Researcher: The target is aminopeptidase N from Vibrionaceae, possibly a single domain: MDNPTFRLSHLDAVAGRLVLVADTLDADNAEQYLQVLCQMLDASVKEKQTDADLLSWLIDFEGVALMLRAGHYSASVWLETLGDEGQDELVFLHSWLEKQLAG

The starting nanobody, numbered sequentially along its chain, is: EVQLLESGGGEVQPGGSLRLSCAASGFTISSYLMSWYRQAPGKQREWVSVIFRSGMAHYAESVKGRFTISRDNAKNTLYLQMSSLRAEDTAVYYCARLGRDGKRRSGFSWGQGTLVTVKP

Predicted starting complex, target first:
Amino acid sequence: MDNPTFRLSHLDAVAGRLVLVADTLDADNAEQYLQVLCQMLDASVKEKQTDADLLSWLIDFEGVALMLRAGHYSASVWLETLGDEGQDELVFLHSWLEKQLAG
Amino acid sequence: EVQLLESGGGEVQPGGSLRLSCAASGFTISSYLMSWYRQAPGKQREWVSVIFRSGMAHYAESVKGRFTISRDNAKNTLYLQMSSLRAEDTAVYYCARLGRDGKRRSGFSWGQGTLVTVKP
Repeated sequence: MDNPTFRLSHLDAVAGRLVLVADTLDADNAEQYLQVLCQMLDASVKEKQTDADLLSWLIDFEGVALMLRAGHYSASVWLETLGDEGQDELVFLHSWLEKQLAG
Repeated sequence: EVQLLESGGGEVQPGGSLRLSCAASGFTISSYLMSWYRQAPGKQREWVSVIFRSGMAHYAESVKGRFTISRDNAKNTLYLQMSSLRAEDTAVYYCARLGRDGKRRSGFSWGQGTLVTVKP
């Protein structure tokens, strides 16, 4: 399998959501996409849940819990804040991923 | 009180080297994501480099291979070693902490910056 690739889509700061586009993401490879992203972020996975069309991983990024999701229908991967925490972390991740990803 | 004090800026010829320091007080530097940003005259502040709590480091494409971020946990100090400097590296460089303290849940803490000037 080729390395998963991502493109940065947008930061929705009001919703607390950072959205990526994942070419070729499907039900068979979505977990690999999430694993690669966690490795890039040096994030640890605390909980995993798999539904028919959605993977949801609770992750720890630099001491802040975030929800990491992959949607099979939209071929997208996104990070979401939980409650009032994580906004500044998403702002950092937006600027950092913009420089780390081609696009 | 959280404080970040940058030093090591100055004037340098193209191709030269500088090492910036950021002395941290009021927190343990290895417990937080630490980063360098820069702001050139008339431009927005931009991200340059980051070191995660684990020690993993990343760089903006424009500085890869020329800049190295590091920290000395015993001295509670963050560094940016800059080499092969170019005119476009001229900027005020800021040290930044991202993360929580006991009273605030999140937010950036910034130093006052140190000026790096690469002579034409």

How does it sit?

Modeller: All structures and binding effects here are computed predictions, not measurements. The binder's L33, V50, F52, L98 and F108 gather around target F92, while its W47, F52 and H58 meet target W96. Binder R53 forms salt bridges with target D60 and E62, and binder R100 with target E85.

Researcher: What does F52L+H58E+L98N do?

Modeller: It gives a poorer predicted binder, with no reliable pose. Two rings that lay against target W96 disappear, and a leucine on target F92 turns polar, so lost packing is a plausible cause.

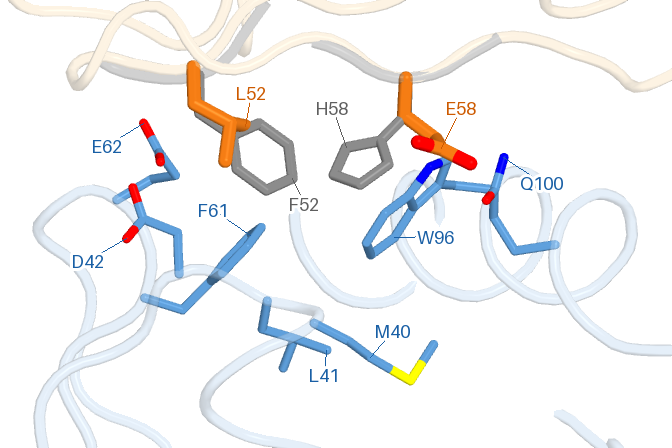
F52L+H58E overlaid on the earlier pose near target L41, F61 and W96, with old side chains gray, new ones orange and target residues blue. The close-ups each come from a single predicted structure, whose polar contacts are dashed; the text goes by what most predictions agree on, which may be fewer bonds.

Researcher: And R100T+S106H, in CDR3?

Modeller: This mutant is inferior by the score. Its placement is uncertain, but threonine cannot reproduce arginine's salt bridge to target E85. The replaced serine only grazed target D88.

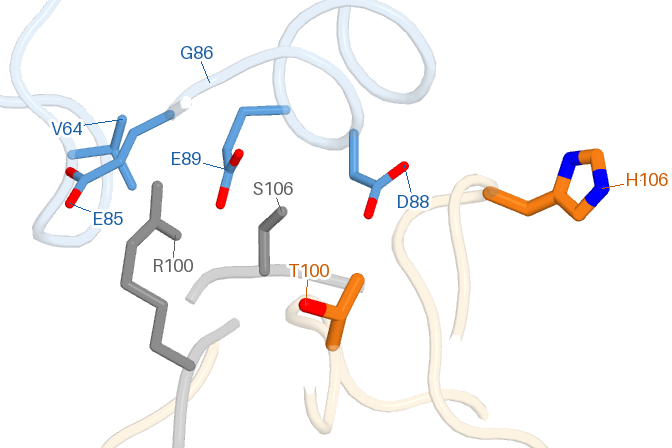
R100T+S106H on the earlier pose, beside target V64, E85 and D88.

Researcher: How about V50G+F52E+R100K?

Modeller: It is a poorer predicted binder, and its contacts are unresolved. Lysine keeps the positive charge, but glycine removes a side chain from target F92, and glutamate may be repelled by target D42 and E62.

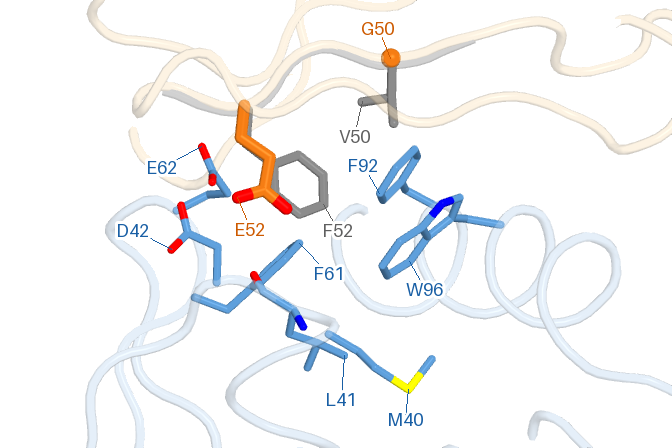
V50G+F52E on the earlier pose, near target D42, E62 and F92.

Researcher: What of F52L+R53K+G99T?

Modeller: By the score, it is inferior. No dependable pose emerges, though leucine may fill the space between target L41, F92 and W96 less fully than phenylalanine.

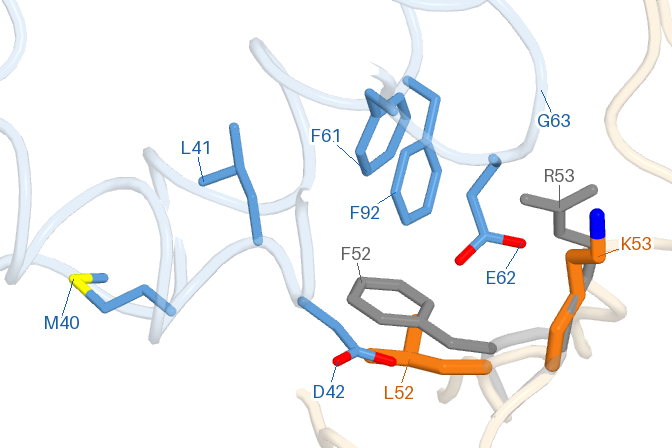
F52L+R53K on the earlier pose, near target L41, E62 and F92.

Researcher: And F52I+R105K+S106D?

Modeller: Again a poorer predicted binder, without a settled position. Isoleucine gives up the aromatic ring, and aspartate adds negative charge where serine brushed target D88. Either could hurt.

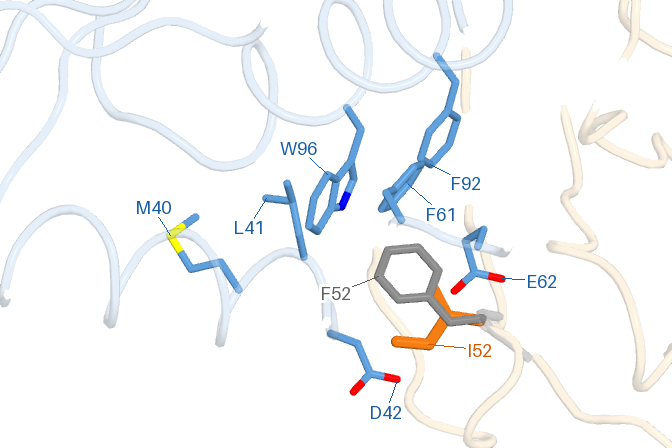
F52I on the earlier pose, among target L41, F92 and W96.

Researcher: How does F52R+R105K fare?

Modeller: It is inferior by the score, so the starting design remains the current lead. The geometry is uncertain, but arginine probably suits phenylalanine's largely hydrophobic site badly.

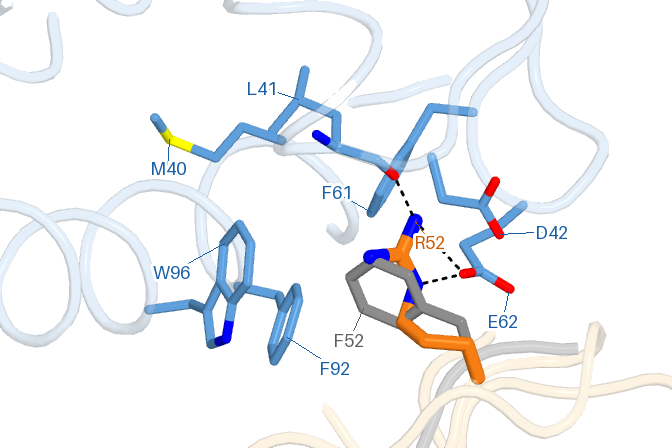
F52R with target L41, F61, F92 and W96.

Researcher: What about I29V+R53S+S106G?

Modeller: This is a far better predicted binder and becomes the current lead. Binder S53 gives up arginine's salt bridges but keeps the backbone hydrogen bond to target E62 and adds another hydrogen bond to it. That glutamate also gains a backbone hydrogen bond from binder L33 and loses its packing with binder F52. Neither V29 nor G106 holds steady contact with the target. A small polar residue may fit against the target loop more easily, although no substitution is isolated.

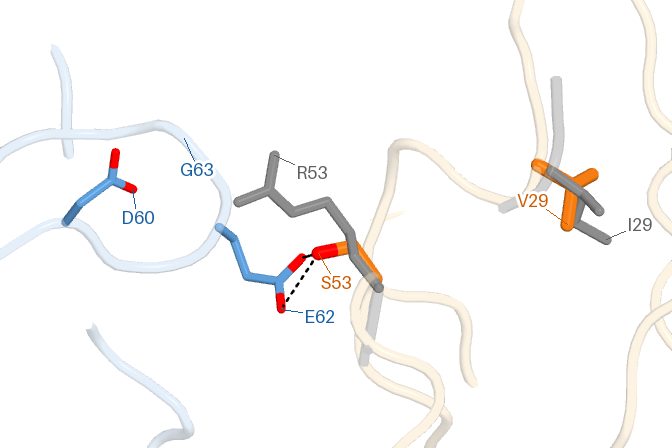
I29V+R53S with target D60, E62 and G63.

Researcher: From that lead, what does L98Y+G102R do?

Modeller: It is far inferior by the score and cannot be placed reliably. Binder L98 fitted against target D88, E89 and F92, where tyrosine may be too bulky. The replaced glycine had no steady contact.

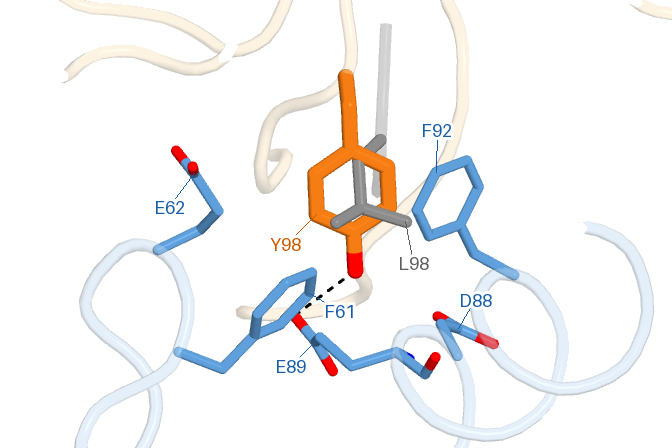
L98Y beside target D88, E89 and F92.

Researcher: And F52L+S53R?

Modeller: That pair makes a much poorer predicted binder, with an unresolved interface. It removes both the ring on target F92 and W96 and the serine hydroxyl at target E62, and either loss might matter.

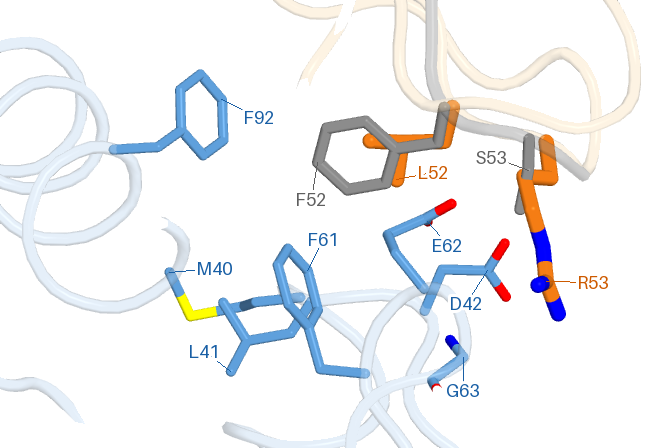
F52L+S53R near target L41, E62 and F92.

Researcher: What happens with F52R+H58F?

Modeller: The mutant is greatly inferior by the score. Its pose is doubtful. Phenylalanine could in principle replace histidine against target W96, so I suspect the charge at binder position 52.

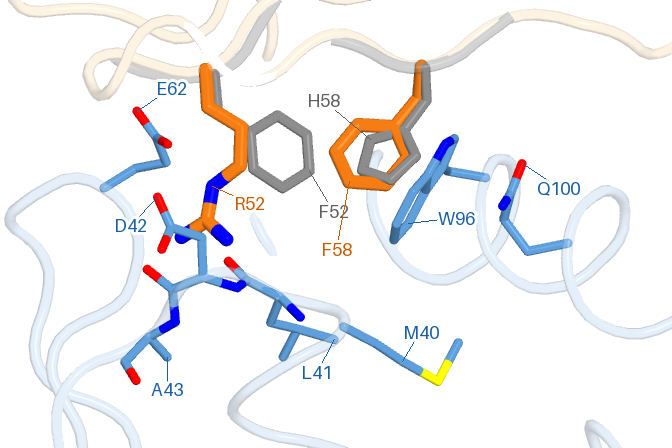
F52R+H58F on the earlier pose, near target L41, D42 and W96.

Researcher: And G99T+G107S?

Modeller: A far poorer predicted binder results. Both positions skim target D88 before and after, and a faint contact with target E89 goes, which hardly explains the drop. Perhaps CDR3 needs glycine's backbone freedom.

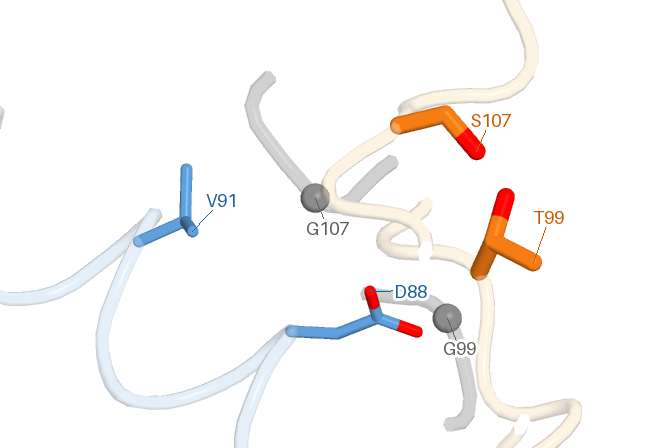
G99T+G107S beside target D88 and V91.

Researcher: How about L98F+G99S+G107S?

Modeller: By the score it is far inferior, and no trustworthy pose emerges. The same glycines are lost, while a larger ring may crowd the helix carrying target E89 and F92.

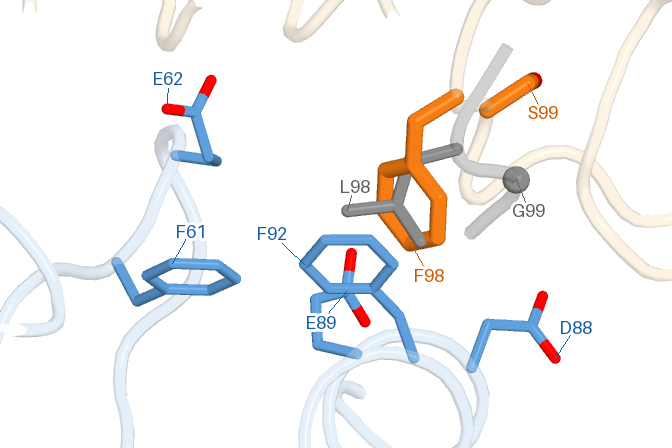
L98F+G99S near target D88, E89 and F92.

Researcher: What of S53R+G99A+G107S?

Modeller: It is a much poorer predicted binder, whose contacts cannot be assigned. Arginine replaces the serine bonded to target E62, and both glycines near target D88 gain side chains, possibly straining CDR3.

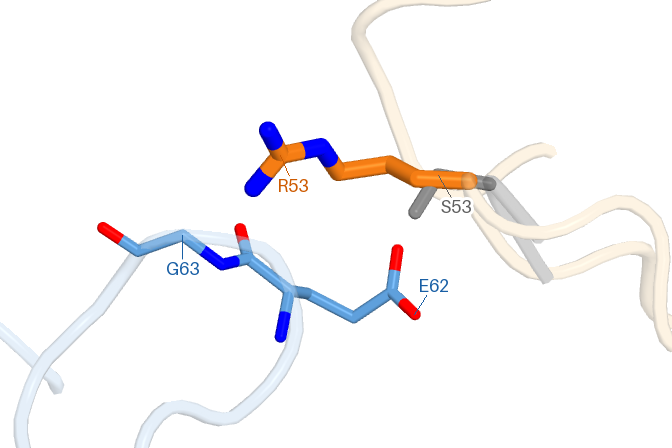
S53R beside target E62 and G63.

Researcher: And A57T+G106S?

Modeller: This mutant is far superior by the score and becomes the current lead. The restored binder S106 rests against target E85 and hydrogen-bonds to it and to target E89, where glycine made no steady contact. Binder R100 regains its salt bridge to target E85, and binder R105 bonds to the backbone of target D84. Binder L33 trades its hydrogen bond to target E62 for packing on target F61.

T57 has no steady target contact, so serine looks like the direct contributor. Yet the same serine made little contact at the start, suggesting that its role depends on the other substitutions.

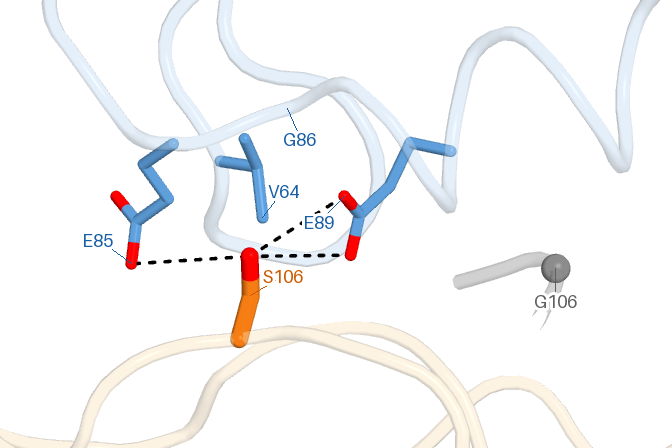
G106S near target E85 and E89, with the old binder laid onto the new pose.

Researcher: On that background, what does F52R+R105T+S106K do?

Modeller: It yields a far poorer predicted binder with no clear placement. Besides losing the ring, it removes the arginine paired with target D84 and the hydroxyl bonded to target E85 and E89. All three could contribute.

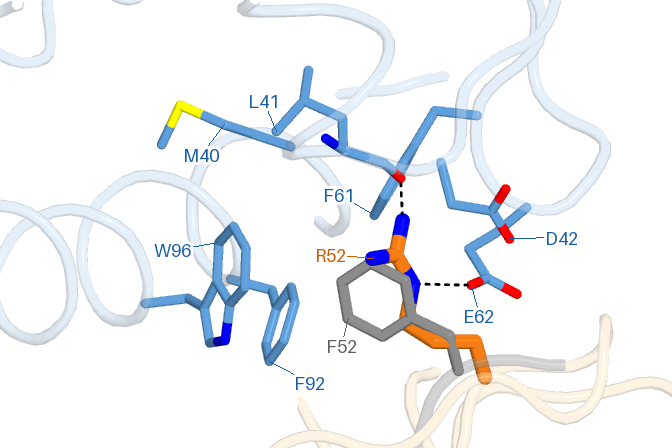
F52R among target L41, D42, F92 and W96.

Researcher: And S53R+M56K+H58N?

Modeller: It is inferior by the score. Binder R53 forms a salt bridge with target E62, K56 only brushes target Q39, and N58 stays on target W96 while hydrogen-bonding to target Q100. However, binder F52 leaves target L41 and D42 for E62, and binder S106 loses its backbone bond to target E85. Those losses may outweigh the new polar contacts.

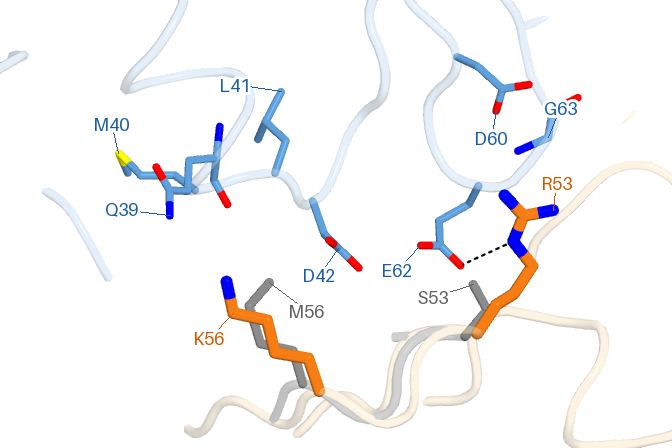
S53R+M56K near target Q39, D42 and E62.

Researcher: What about L33R+R104Q+F108Y?

Modeller: The result is a much poorer predicted binder, of uncertain orientation. Arginine brings charge where leucine met target F61 and F92, and tyrosine adds a hydroxyl near target V91 and F92, both potentially costly to bury. Binder R104 had only grazed target E85.

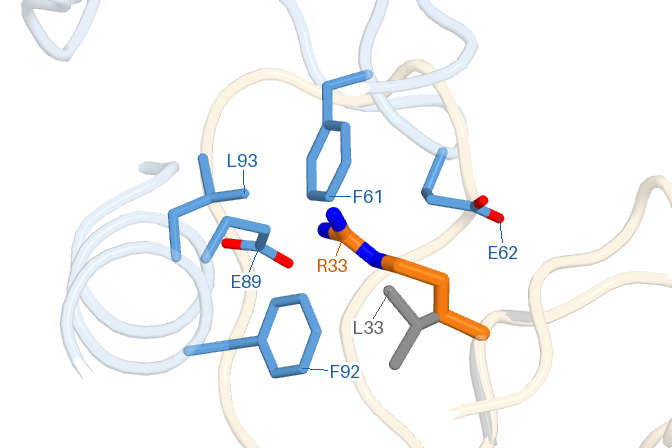
L33R on the earlier pose, near target F61, E62 and F92.

Researcher: And L33Y+H58A+Y59V?

Modeller: By the score it is far inferior, with no dependable structure for the complex. Tyrosine may overfill the space beside target F61, and alanine cannot match histidine's coverage of target W96. Binder Y59 had scarcely reached target Q100.

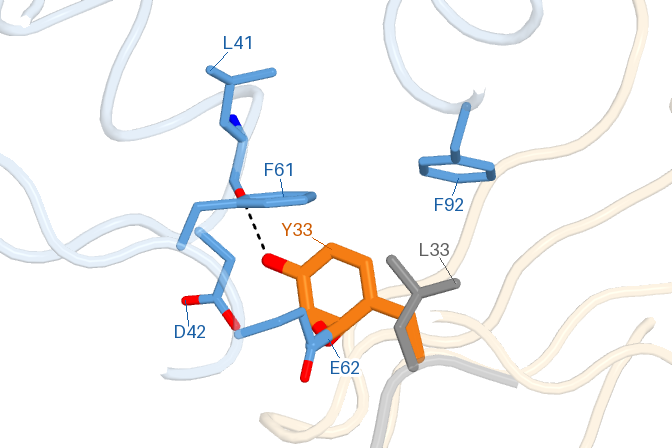
L33Y beside target F61, E62 and F92.

Researcher: Which design ranks highest overall?

Modeller: The one carrying I29V+R53S+A57T, a far better predicted binder than the start, with a confidently modelled interface: EVQLLESGGGEVQPGGSLRLSCAASGFTVSSYLMSWYRQAPGKQREWVSVIFSSGMTHYAESVKGRFTISRDNAKNTLYLQMSSLRAEDTAVYYCARLGRDGKRRSGFSWGQGTLVTVKP

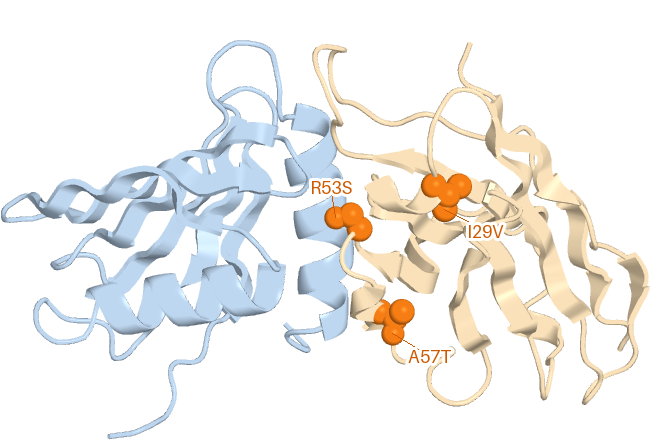
The final complex, with the target pale blue, the binder pale orange and side chains differing from the start as orange spheres.

Researcher: What does this target want from a binder?

Modeller: The predictions favor a hydrophobic center with a polar rim. Binder L33, V50, F52, L98 and F108 cover target F92, while binder W47, F52 and H58 cover target W96. Phenylalanine is preferred at binder position 52, where every mutant with a replacement ranks lower, and leucine at 33 and 98.

At the acidic rim, they favor small hydrogen-bonding residues, binder S53 at target E62 and binder S106 at target E85 and E89, with binder R100 and R105 pairing with target E85 and D84 respectively. They disfavor charge or extra bulk in the center, arginine at binder position 53, and replacing binder G99 and G107 together. Because the substitutions all come in groups, each preference remains an inference.